This site on a MIP18 family-like domain-containing protein posed a mixed chemical problem: a nanobody had to cover greasy side chains while accommodating nearby charges and the polar backbone of exposed loops. All structures and outcomes here came from computational prediction, not measurement.

Target: MEKREILEILKRVYDPDYVDQSIVDMGLVSEEDITIKDQEIQIAYGLTAPMCPFSAAIGLMIQYAIEKKLGLPVTVRLKEEHRQAGVMEEVLKDPQKCQELISKLHEFGIMERCVRL

Starting nanobody: QVQLVESGGGLVQAGGSLRLSCAASGSISGIAVMGWYRQAPGKERELVAAIIIRNGITYYADSVKGRFTISRDNAKNTVYLQMNSLKPEDTAVYYCAAADFNLAKEYWGQGTQVTVSS

Computed backbone of the complex, before any changes:
């Protein structure tokens, strides 16, 4: 499995605020942001704005898309240059919060709209 | 902290219309989605409609599609639910909700009763 295969999956992931460009097209994630280490995939992602209301949602949609397509464990993190990076680390490592957010993304139809596998 | 205040509920005859309003105040900059849930006696609370605040993209439950419209006025931090062609089965307490996806938090209004007489 190569980083390019993962990047092709991420070209099918969209920011809920932008309907015509994937997160790859927007430059939020690129090949150098992908690390494959001992059967684990790690992805660093960026945001278009300093105060993005979908910061955690984008991370969870990345994780969902790759796990669904490849069946492999994925760790996501917001790139350190973003102000929200520390808060996102706390949210994304809390399994209960992640499950609640994933459930809401499905309930509102956001996951289906933004993850177009 | 976010406060949500609903208004516009009441009694209406079947086939009639009501417009619900939900005004948001407080620390609202992190709110990504607002919407309406309803709960009838003896039933589970269900999502009725939702709207992405920044771009206006909407979601509707199948039971209300074509009859209900959610909209927003971002200058007033308010969302509306226009309910047309009301049926007795629409009778419920309607709750405004707001979601902050970055804090994994939901905020709820106190609820407003909608009663549709047959």

Numbering runs sequentially along each chain, without an antibody scheme. All edits were made to the binder.

## Round 1

Introducing asparagine 55 to glycine gave a predicted decline in binding. In CDR2, Asn55 had hydrogen-bonded to the backbone of target Pro16, whereas glycine used its own backbone to reach target Asp17. Binder Ile57 also settled against target Val19, but the exchange apparently did not pay.

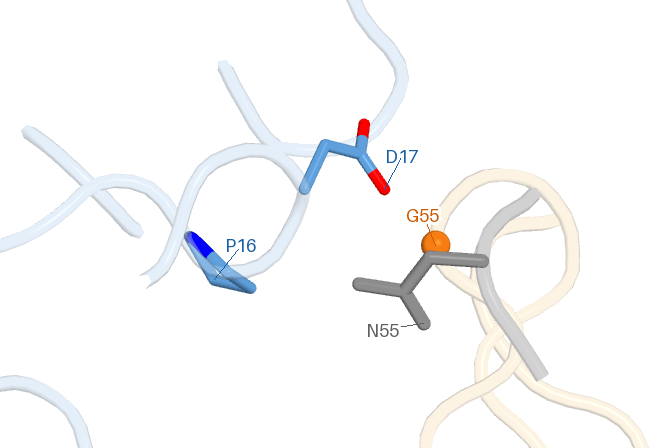
Asparagine 55 to glycine near target Pro16 and Asp17, with old side chains gray, new ones orange and target residues blue. Only one of the repeated predictions is pictured each time, with dashes for its possible hydrogen bonds; some don't hold up in repeat predictions, and the text doesn't count them.

## Round 2

For isoleucine 57 to glutamine, phenylalanine 101 to isoleucine, asparagine 102 to arginine and leucine 103 to tyrosine together, estimated affinity was far below that of the running best. No reliable pose emerged. In CDR3, Phe101 had lain against target Leu101, Lys104, Leu105 and Phe108, while Asn102 had bonded to the backbone of target Cys52, Ser55 and Ala56. Disturbing either could have been costly.

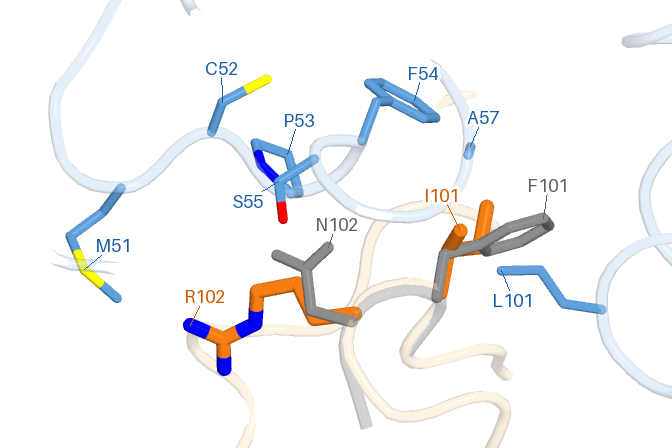
Asparagine 102 to arginine and phenylalanine 101 to isoleucine, near target Cys52, Ser55 and Leu101.

## Round 3

With valine 33 to isoleucine in place, predicted binding was weaker. This CDR1 residue kept target Phe54 and Phe108 and added Ile110, so the contacts did not explain the loss.

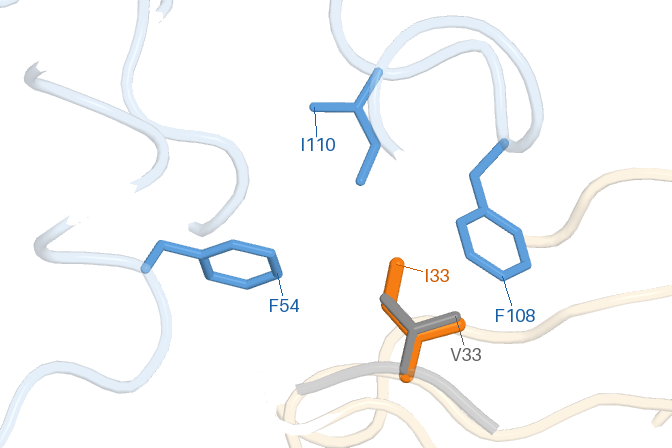
Valine 33 to isoleucine beside target Phe54, Phe108 and Ile110.

## Round 4

So, isoleucine 52 to serine, isoleucine 57 to valine, phenylalanine 101 to leucine and leucine 103 to glycine versus the running best: the variant was predicted to bind far more weakly. Ser52 gained a hydrogen bond to target Asp17 but gave up Ile110, and the binder's Leu101 missed target Lys104 and Phe108. Reduced hydrophobic coverage was a plausible cause.

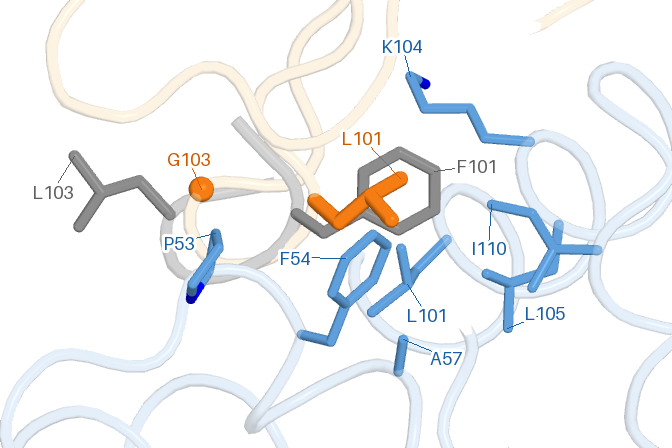
Phenylalanine 101 to leucine and leucine 103 to glycine, with target Phe54, Leu101 and Leu105.

## Round 5

Against the target, the isoleucine 57 to asparagine form performed far worse in the prediction. Ile57 had only grazed target Pro16, Val19 and Arg113, yet the variant had no dependable pose. Such light contacts offered little explanation.

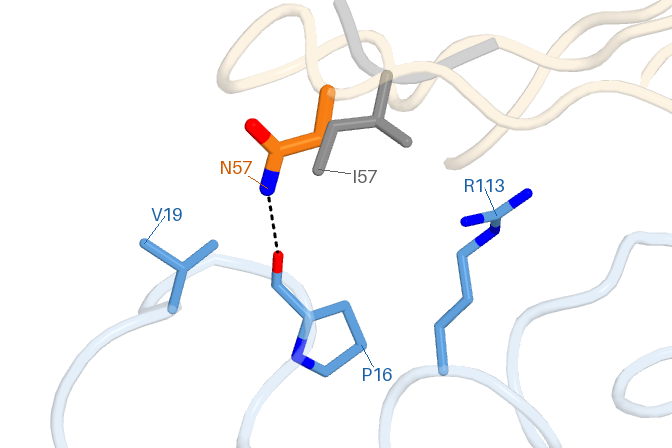
Isoleucine 57 to asparagine near target Pro16, Val19 and Arg113.

## Round 6

The computed verdict on alanine 32 to serine, isoleucine 52 to leucine, asparagine 55 to glycine and isoleucine 57 to asparagine was affinity-reducing. Ser32 and Asn57 bonded to the backbone of target Pro53 and Pro16 respectively, and Leu52 added packing on Pro16. However, binder Val33 lost target Phe54, and framework Tyr37 lost its bond to target Lys104. The starting design remained the running best.

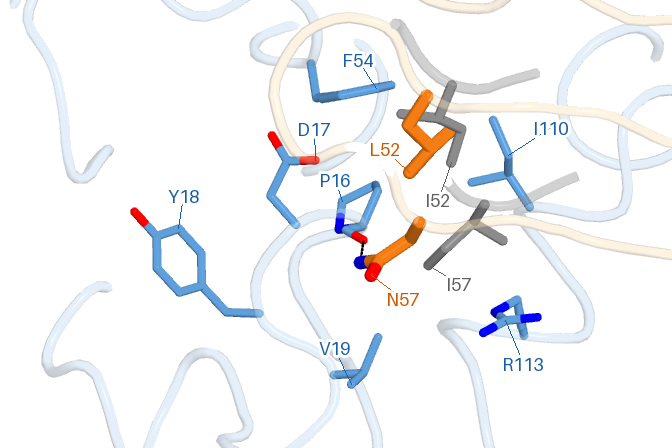
Isoleucine 52 to leucine and isoleucine 57 to asparagine, near target Pro16, Phe54 and Ile110.

## Round 7

Introducing alanine 32 to lysine with phenylalanine 101 to tyrosine brought a steep predicted decline in binding. Ala32 had rested on target Pro53 and Phe54. Both edits put polar groups into largely nonpolar surroundings, which may explain why no convincing pose appeared.

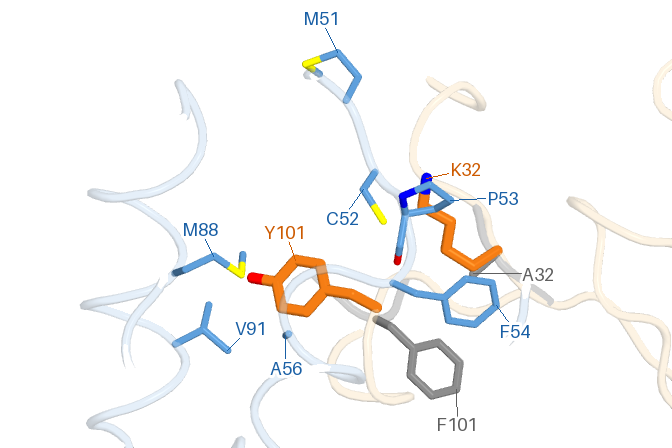
Phenylalanine 101 to tyrosine and alanine 32 to lysine, overlaid on the earlier design's pose near target Pro53 and Phe54.

## Round 8

For valine 33 to isoleucine, asparagine 55 to glycine, isoleucine 57 to asparagine and alanine 99 to tyrosine combined, estimated affinity was higher, and all four were carried forward. In CDR3, Ala99 had hardly reached target Phe108, whereas Tyr99 lay against target Leu101 and Lys104. Gly55 and Asn57 bonded to target Asp17 and Pro16, and Ile33 kept only Phe108. The first three edits had each lost alone, suggesting that the tyrosine compensated or that the edits depended on one another.

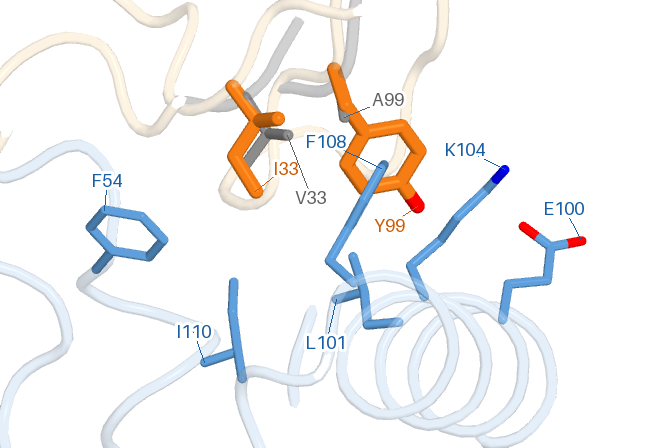
Valine 33 to isoleucine and alanine 99 to tyrosine, with target Leu101, Lys104 and Phe108.

## Round 9

With isoleucine 52 to arginine and arginine 54 to asparagine in place, modelled binding was weaker than for the new running best. Arg52 bonded to the backbone of target Pro16 but brought positive charge close to target Arg113, while Asn54 gave up the salt bridge to target Asp17. Both changes looked electrostatically unfavorable.

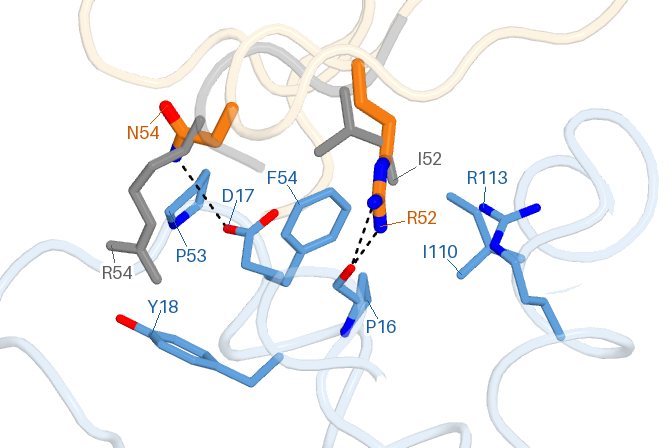
Isoleucine 52 to arginine and arginine 54 to asparagine, near target Asp17 and Arg113.

## Round 10

So, asparagine 102 to threonine versus the running best: the variant was predicted to bind more weakly. Threonine still bonded to target Cys52 and Ser55, but lost the backbone bonds to Ser55 and Ala56 and the packing on Pro53. Asparagine's amide, which both donates and accepts hydrogen bonds, probably matched this stretch of backbone better.

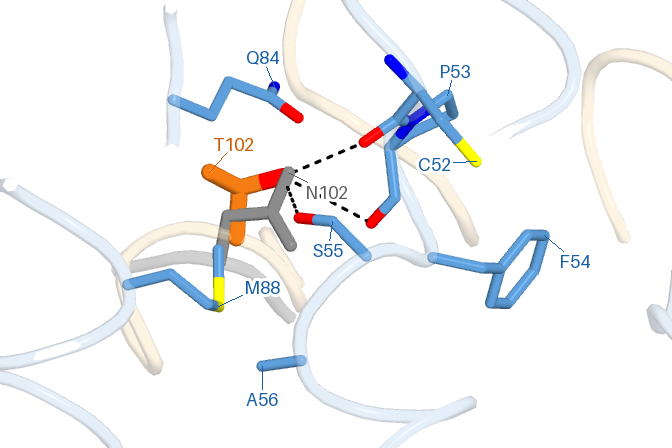
Asparagine 102 to threonine beside target Cys52, Ser55 and Ala56.

## Round 11

The form carrying threonine 58 to asparagine, tyrosine 59 to isoleucine, tyrosine 99 to valine and asparagine 102 to histidine performed far worse in the model. Val99 touched target Phe108 but left Leu101 and Lys104, and His102 did not reproduce asparagine's backbone bonds. Binder Phe101 also slipped off target Phe108 and Ile110, spreading the likely damage across CDR3.

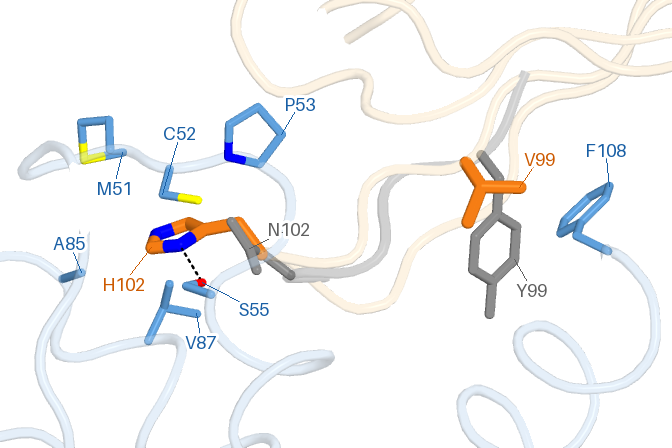
Asparagine 102 to histidine and tyrosine 99 to valine, with target Pro53, Ser55 and Phe108.

## Round 12

The computed verdict on isoleucine 52 to leucine with glutamate 106 to methionine was affinity-enhancing, and both edits were kept. Leu52 traded target Ile110 for Pro16. Met106 replaced a salt bridge to target Lys104 with packing, presumably along the lysine's hydrocarbon stem, and binder Tyr99 gained target Phe108. Binder Arg54 lost its salt bridge too, so neither charge pair seemed essential.

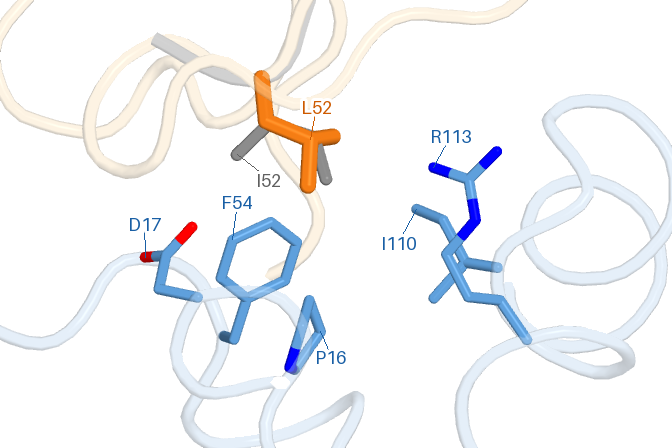
Isoleucine 52 to leucine among target Pro16, Phe54 and Ile110.

## Round 13

Introducing threonine 58 to glutamine with asparagine 102 to tyrosine lowered predicted binding. Position 58 kept its backbone bond to target Arg113. Tyr102 added packing on target Cys52 and Gln84 but dropped the bonds to Ser55 and Ala56, suggesting that bulk was a poor substitute for polar fit.

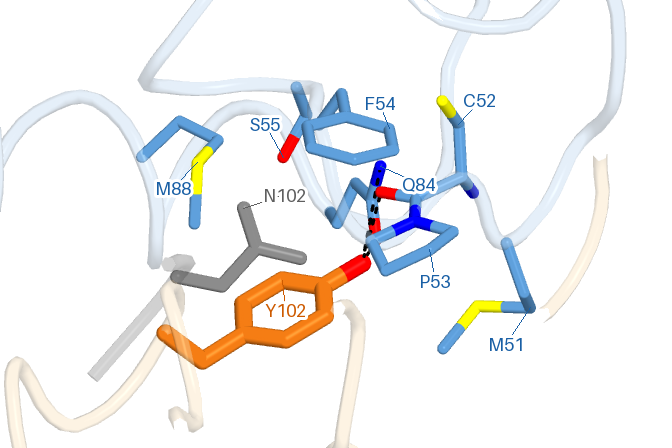
Asparagine 102 to tyrosine near target Cys52, Gln84 and Met88.

## Round 14

For isoleucine 31 to serine with tyrosine 99 to tryptophan, estimated affinity was far lower. Ser31 lost a faint contact with target Pro53, and Trp99 kept target Lys104 and Phe108 but missed Leu101. The larger ring may have fitted poorly, though it was not tested alone.

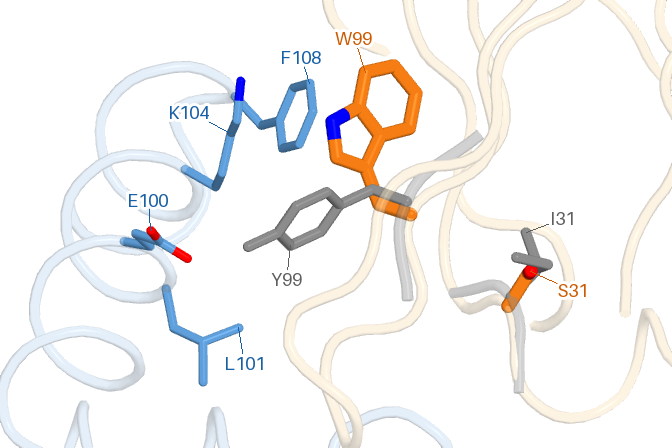
Tyrosine 99 to tryptophan and isoleucine 31 to serine, with target Leu101, Lys104 and Phe108.

## Round 15

With isoleucine 33 to valine, glycine 55 to asparagine, asparagine 57 to isoleucine and tyrosine 99 to alanine in place, predicted binding was far weaker. Undoing round 8 shifted the pose. Ala99 made no lasting contact, and binder Phe101 lost target Phe54 and Leu101. The salt bridge from binder Arg54 to target Asp17 returned without rescuing the design.

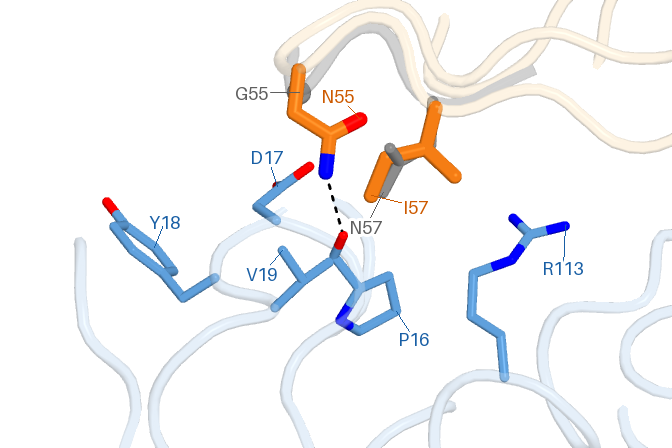
Asparagine 57 to isoleucine and glycine 55 to asparagine, near target Pro16, Asp17 and Val19.

## Round 16

So, glycine 30 to serine, tyrosine 99 to histidine, phenylalanine 101 to glycine and asparagine 102 to glutamate versus the running best: the variant was expected to bind far more weakly. Gly101 merely brushed the surface that phenylalanine had covered, and His99 missed target Leu101. Glu102 still made hydrogen bonds, but these probably could not offset so much lost packing.

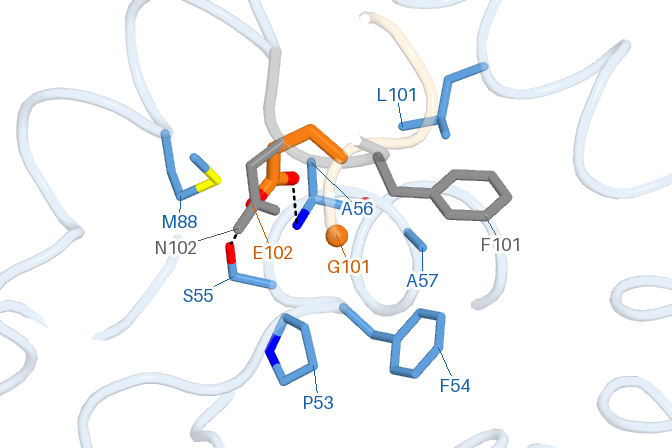
Asparagine 102 to glutamate and phenylalanine 101 to glycine, near target Phe54, Ser55 and Leu101.

## Round 17

Against the target, the alanine 32 to glycine form performed better in the prediction and became the running best. Packing on target Pro53 and Phe54 faded to a light touch, binder Leu52 left Phe54, and binder Asn57 lost its bond to target Pro16. These losses did not explain the gain, although glycine may have relieved crowding or loop strain.

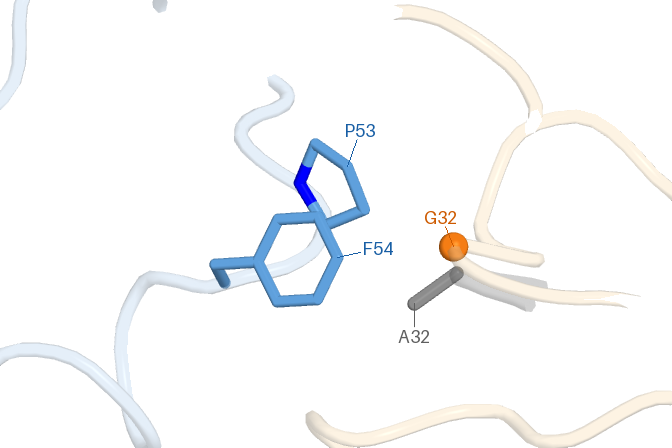
Alanine 32 to glycine beside target Pro53 and Phe54.

## Round 18

The computed verdict on tyrosine 99 to glycine was strongly affinity-reducing. Its packing on target Leu101, Lys104 and Phe108 vanished, and binder Ala104 also lost target Leu101. Regained CDR2 contacts did not compensate. This single edit supported a major role for the tyrosine, though glycine's flexibility may have added to the cost.

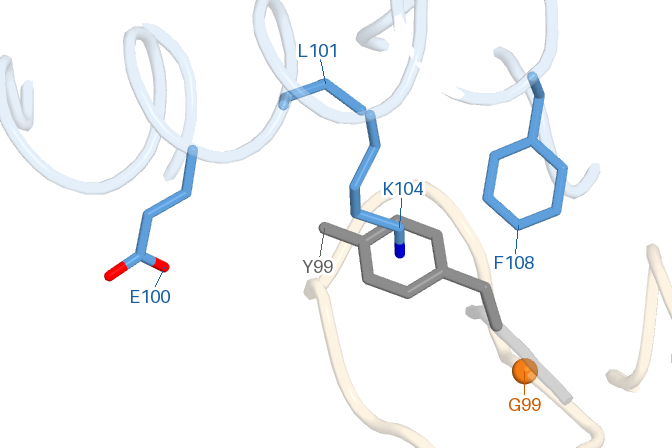
Tyrosine 99 to glycine near target Leu101, Lys104 and Phe108.

## What the predictions favored

The overall best came from round 17 and kept the edits of rounds 8 and 12. It had a confidently modelled interface and far stronger predicted binding than the start.

Final nanobody: QVQLVESGGGLVQAGGSLRLSCAASGSISGIGIMGWYRQAPGKERELVAAILIRGGNTYYADSVKGRFTISRDNAKNTVYLQMNSLKPEDTAVYYCAAYDFNLAKMYWGQGTQVTVSS

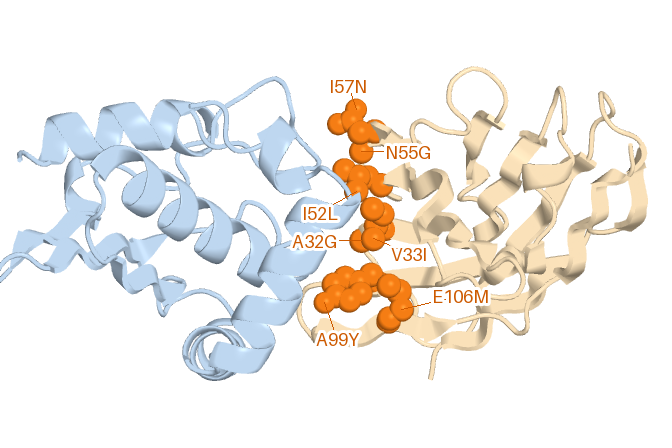
The final complex, with the target pale blue, the binder pale orange and side chains differing from the start as orange spheres.

The predictions favored aromatic packing on the target's Leu101, Lys104 and Phe108, supplied by binder Tyr99 and Phe101, the latter also reaching target Phe54 and Ile110. Binder Ile33, Leu47, Ala50 and Tyr59 further surrounded Phe108, while binder Tyr37 bonded to target Glu107. The target backbone at Cys52, Ser55 and Ala56 suited the compact amide of binder Asn102.

Around that core, the models preferred glycine at binder position 32 and, as a pair, Leu52 and Met106. Ile33, Gly55 and Asn57 helped only as part of a set with Tyr99. The predictions argued against stripping away the ring at 99, replacing Asn102 and, on evidence from combined edits only, changing Phe101 or placing positive charge near target Arg113.